Nanobody replacements against a glycerophosphodiester phosphodiesterase

A tryptophan set in a strand marks this site on the target, a glycerophosphodiester phosphodiesterase from an unclassified Symploca. The site's loops carry a mix of charged and hydrophobic side chains. All structures and outcomes here are computed, and none has been checked by experiment.

Target sequence: MNIAQLYKNQAIQLTAHRGSSMNAPENTMSAINLAIQEQADYVEIDVQQTKDSKLVVLHDSNLQRVAGIDQNIWELDYEELHQLDVGSWFDTKFAQERVPCLEEVIEAVKGKIKLNIELKLNSHEQELAPQVVKLVGEQKIVEQCVISSADYHTLLKVKALNPQLATGLIMPTAMAQVDELKVDFYSVQSLVATTDFINQAHALGREVHVWTINELTEMETFLNRRVDNIITDTPETLRGLLRLSHILH

Starting nanobody binder: QLQLVESGGGLVQPGGSLRLSCAASGFTFSVYAMAWVRQPHGKGLEYIATIHPKSGHAWYSDSVKGRFTISRDNAKNTLYLQMNSLKPEDTAMYYCARLLGAGDPEDISYKGQGTQVTVSS

Numbering runs sequentially along each chain, not by an antibody scheme. Each design is made from and compared with the current lead, initially the starting nanobody.

Q: Binder K54 rests against target M22 and hydrogen-bonds to target N23. What does K54Y do?

A: Predicted affinity decreases, and K54 stays. The design has no reliable pose, but a rigid ring may be unable to copy lysine's combination of flexible packing and a polar tip.

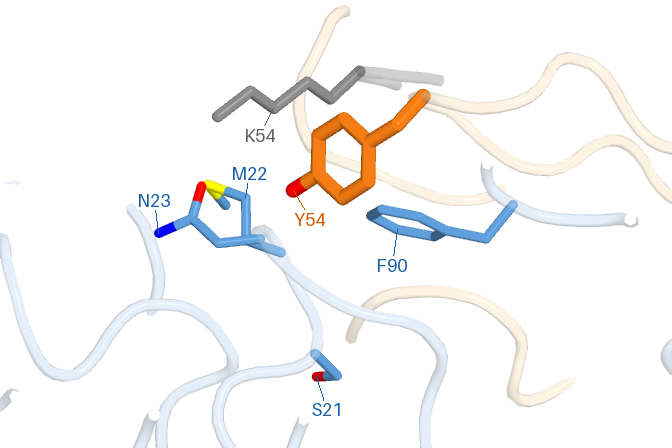
K54Y near target M22, N23 and F90, with the old side chain gray, the new one orange and target residues blue. These views use one predicted model apiece and draw its polar contacts as dashes; the discussion ignores those that don't recur across predictions.

Q: Binder L100 lies against target Q189 and W211, both in strands. How does L100Y fare?

A: It is predicted to be harmful and is dropped. The binding geometry is uncertain, though tyrosine may be too bulky for this spot.

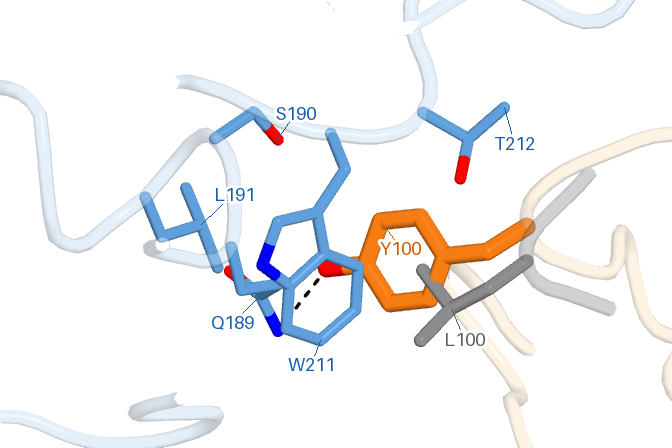
L100Y beside target Q189, W211 and T212.

Q: Binder A102 touches target M22 and D233, and its backbone hydrogen-bonds to D233. What follows from A102P?

A: The replacement is predicted to weaken binding, so alanine remains. No dependable pose emerges. Proline lacks a backbone NH and restricts loop shape, and either could be responsible.

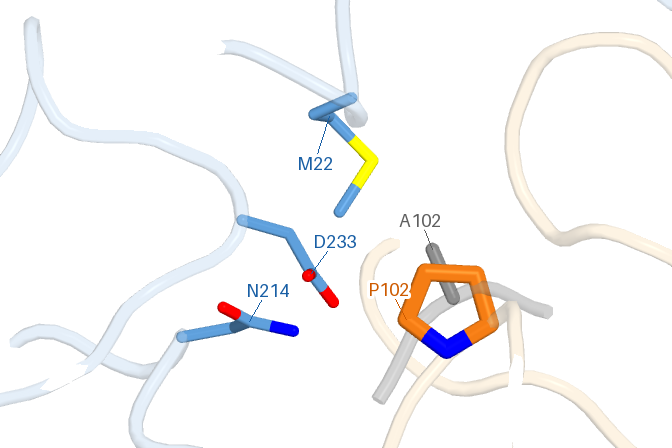
A102P with target M22, N214 and D233.

Q: Binder E106 sits near target D60, another negative charge. What is the effect of E106A?

A: It is expected to hurt, and E106 is retained. The design cannot be placed with confidence, and the earlier contacts do not explain why removing a like charge is unfavorable.

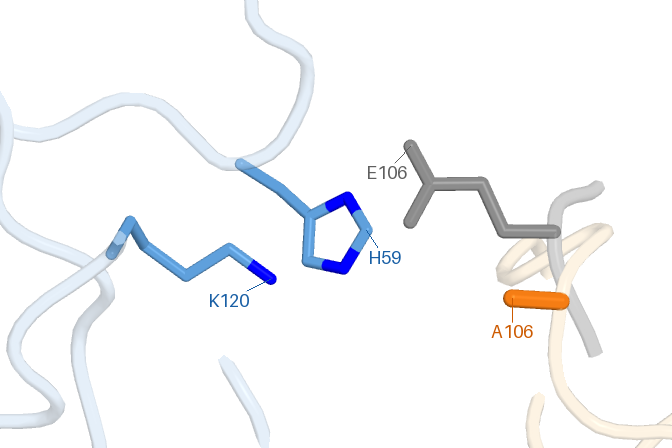
E106A with target H59 and K120.

Q: Binder F27 only grazes target E215, while binder L100 meets target Q189 and W211. What happens with F27Y and L100R together?

A: The pair is predicted to be damaging, and neither is kept. The pose is unresolved. A long, charged arginine may suit the W211 surface poorly, but the two effects cannot be separated.

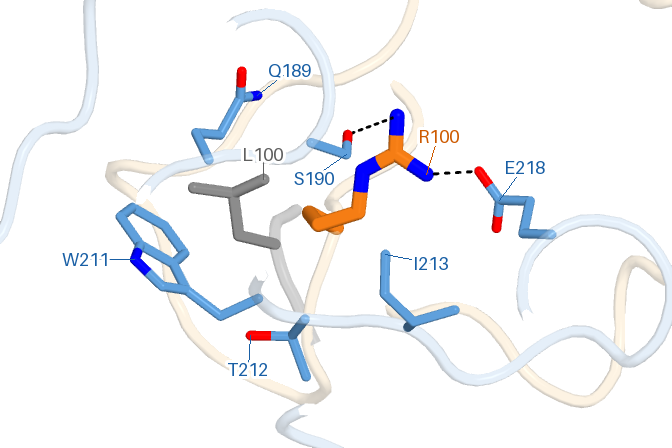
L100R near target Q189, W211 and E218.

Q: Binder Y32 leans on target E215 and hydrogen-bonds to target E218, while binder G101 brushes target T212, N214 and D233. What comes of Y32R with G101D?

A: Predicted affinity increases, and this design becomes the current lead. R32 forms salt bridges with E215 and E218, and D101 pairs with target R18. The pose shifts: binder A102 loses its M22 contact and its bond to D233, and binder D104 gives up a salt bridge to R18. Better charge matching probably outweighs these losses, although neither replacement can be credited alone.

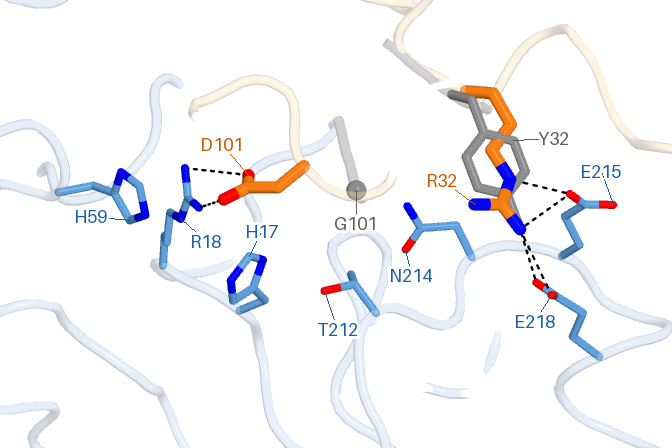
Y32R and G101D among target R18, T212, E215 and E218.

Q: Binder D107, in the third antigen-binding loop, has no lasting contact with the target. What does D107L do?

A: It is expected to help and joins the current lead. L107 makes no consistent contact either, so the contacts leave the gain unexplained.

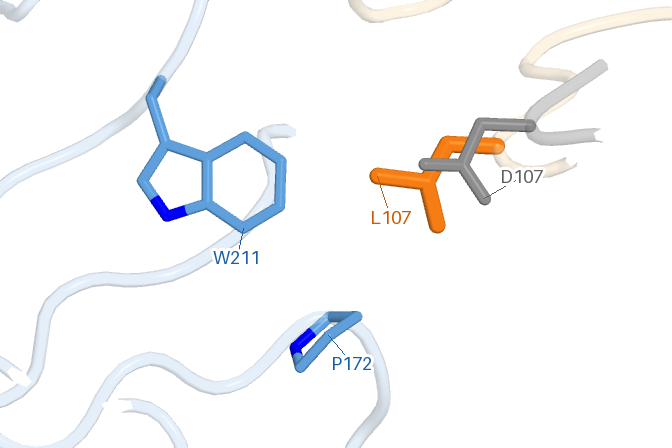
D107L with target P172 and W211.

Q: Binder T28 sits against target E215, hydrogen-bonding to it through both backbone and side chain. How does T28L compare?

A: Predicted affinity decreases, so T28 stays. Leucine preserves the packing and backbone bond but has no hydroxyl for the side-chain bond. That loss seems to outweigh gains elsewhere, where the backbone of binder V31 bonds to target N214 and binder L107 reaches target W211.

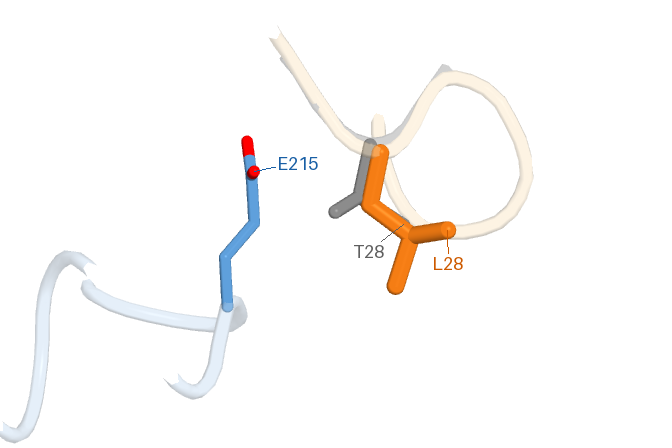
T28L beside target E215.

Q: Binder K54 contacts target M22 and N23, and binder G103 skims target D60 and R65. What results from K54H plus G103R?

A: Together they are predicted to weaken binding greatly, and both are discarded. No trustworthy pose is found. Histidine may miss lysine's contacts, or arginine may crowd a space that suits glycine.

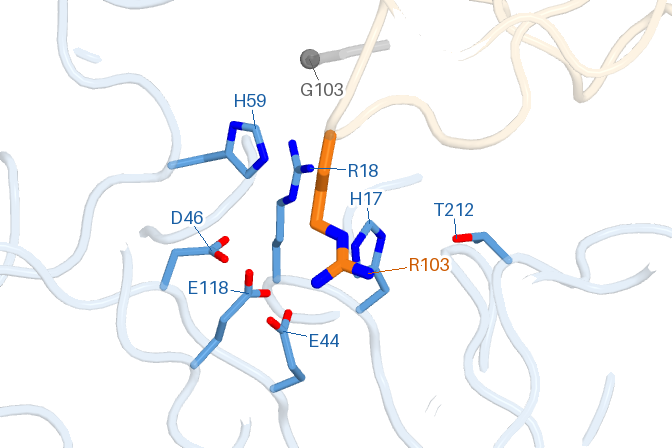
G103R laid onto the earlier design's pose, near target H17, R18 and H59.

Q: In the current lead, binder L100 rests on target Q189. What is the effect of L100V?

A: Predicted affinity increases sharply, and valine is carried forward. V100 touches both Q189 and target W211, while binder D101 settles against target H17 and binder L107 against W211. A smaller hydrophobic side chain probably lets the loop sit closer, which also fits the poorer designs containing tyrosine or arginine here.

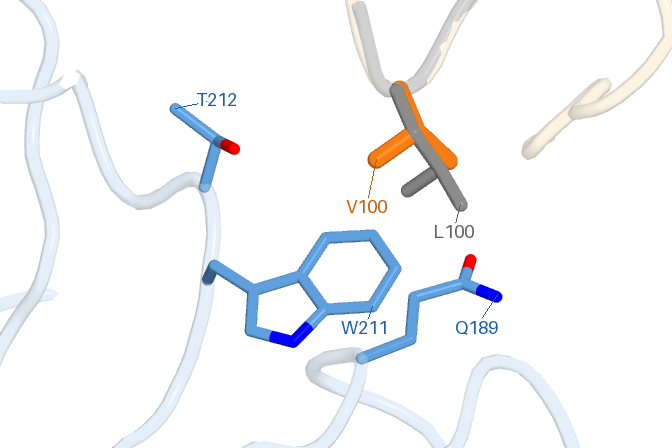
L100V with target Q189, W211 and T212.

Q: Binder W59 lies against target R65 and W89 and hydrogen-bonds to the R65 backbone. How does W59L fare?

A: It is predicted to be tolerated, with little change, and the current lead keeps W59. L59 contacts target Q64 and R65, while binder H57 moves its hydrogen bond from the backbone of W89 to that of R65. This rearrangement may compensate for the missing ring.

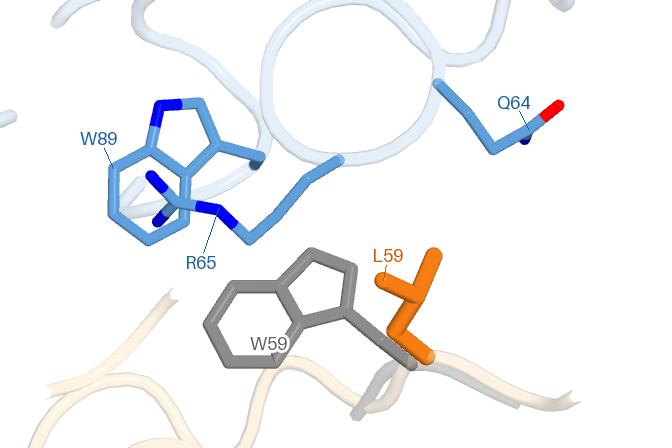
W59L near target Q64, R65 and W89.

Q: Binder L107 now touches target W211. What happens with L107F?

A: This replacement is predicted to be harmful, so leucine remains. F107 meets target P172 instead of W211, and binder D101 loses contact with target H17. The larger ring may disturb how the loop is seated.

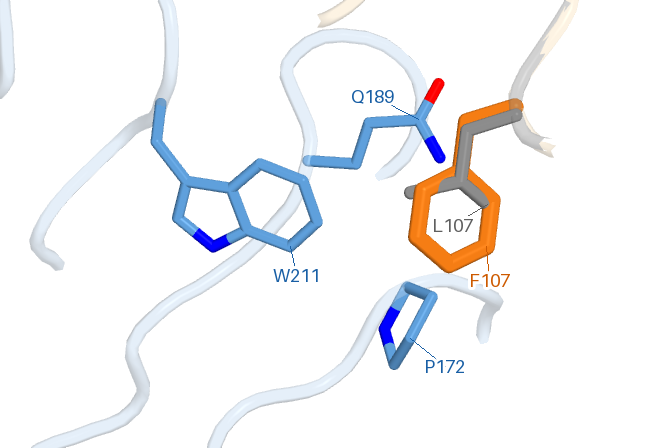
L107F with target P172, Q189 and W211.

Q: Binder H57 nestles against target W89 and hydrogen-bonds to its backbone. What does H57V do?

A: It is predicted to be highly damaging and is set aside. The design has no reliable pose. Valine offers neither a ring nor a side-chain hydrogen-bond donor, which may account for the loss.

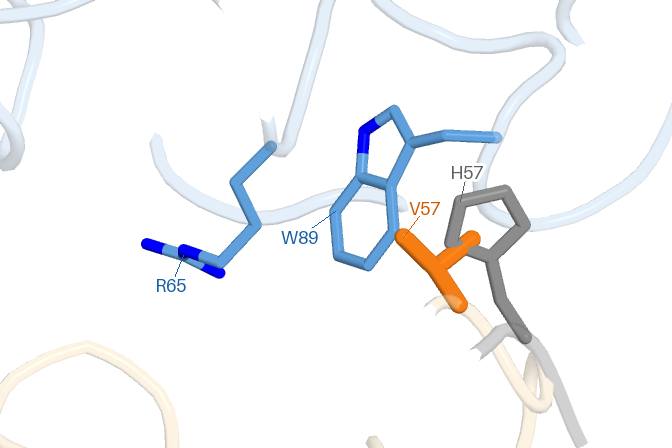
H57V beside target R65 and W89.

Q: Binder R98 makes only glancing contact with target E215, and the backbone of binder A102 now bonds to target R18. What follows from R98N with A102G?

A: Predicted affinity decreases steeply, and the current lead is unchanged. The new contacts are uncertain. Losing arginine's charge or loosening the loop with glycine could each contribute.

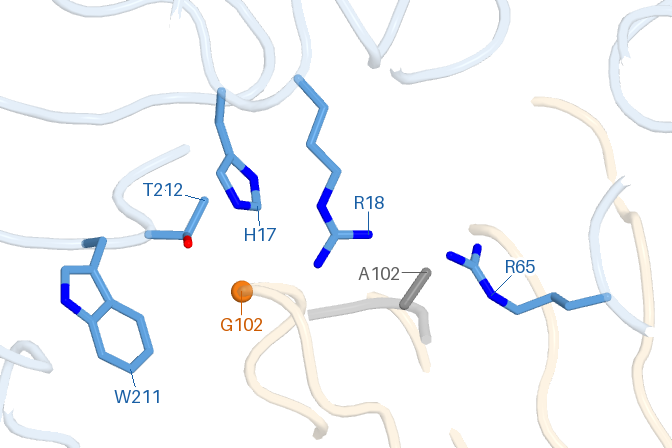
A102G laid onto the earlier design's pose, with target H17, R18 and W211.

Q: Binder H57 still has its packing and hydrogen bond with target W89. How does H57L compare?

A: It is expected to hurt badly, and histidine stays. No convincing pose emerges. Since leucine and valine both fare poorly, hydrophobic bulk alone seems a poor substitute for histidine's polar ring.

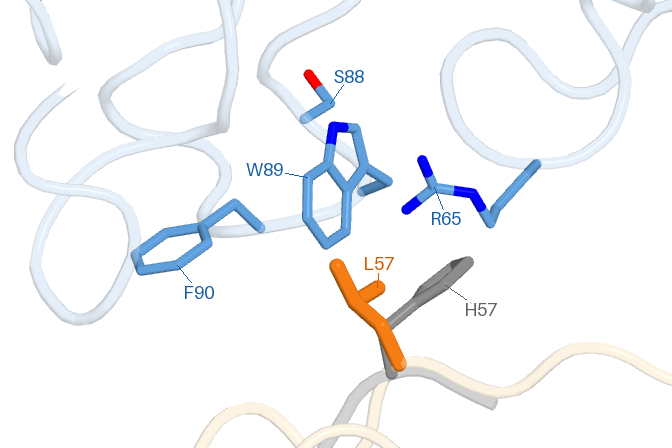
H57L laid onto the earlier design's pose, near target R65, W89 and F90.

The best design overall carries Y32R, L100V, G101D and D107L. Its interface is confidently modelled, and its predicted affinity is far above that of the starting nanobody.

Final sequence: QLQLVESGGGLVQPGGSLRLSCAASGFTFSVRAMAWVRQPHGKGLEYIATIHPKSGHAWYSDSVKGRFTISRDNAKNTLYLQMNSLKPEDTAMYYCARLVDAGDPELISYKGQGTQVTVSS

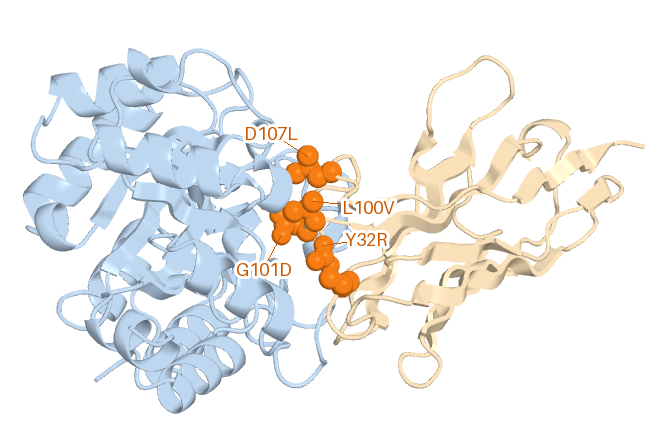
The whole final complex, with the target pale blue, the binder pale orange and side chains that differ from the start as orange spheres.

The predictions favor a binder that matches the target's charges. Target E215 and E218 suit an arginine at binder position 32, supported by the hydroxyl of binder T28. That arginine is favored together with binder D101, which in the final complex touches target H17 and hydrogen-bonds to target T212, despite lying near the like charge of target D233. Target R18 is then held by binder D104 and the backbone of binder A102.

Around target W211, the predictions favor modest aliphatic side chains, with valine at binder position 100 and leucine at 107. Target W89 calls for a ring that can hydrogen-bond, as binder H57 does, whereas binder position 59 accepts tryptophan or leucine. Lysine remains the preferred choice at binder position 54, against target M22.

On the binder, the predictions argue against bulky residues at 100, phenylalanine at 107, aliphatic residues at 57, leucine at 28, proline at 102 and alanine at 106. They also strongly disfavor K54H with G103R and R98N with A102G, each judged only as a pair.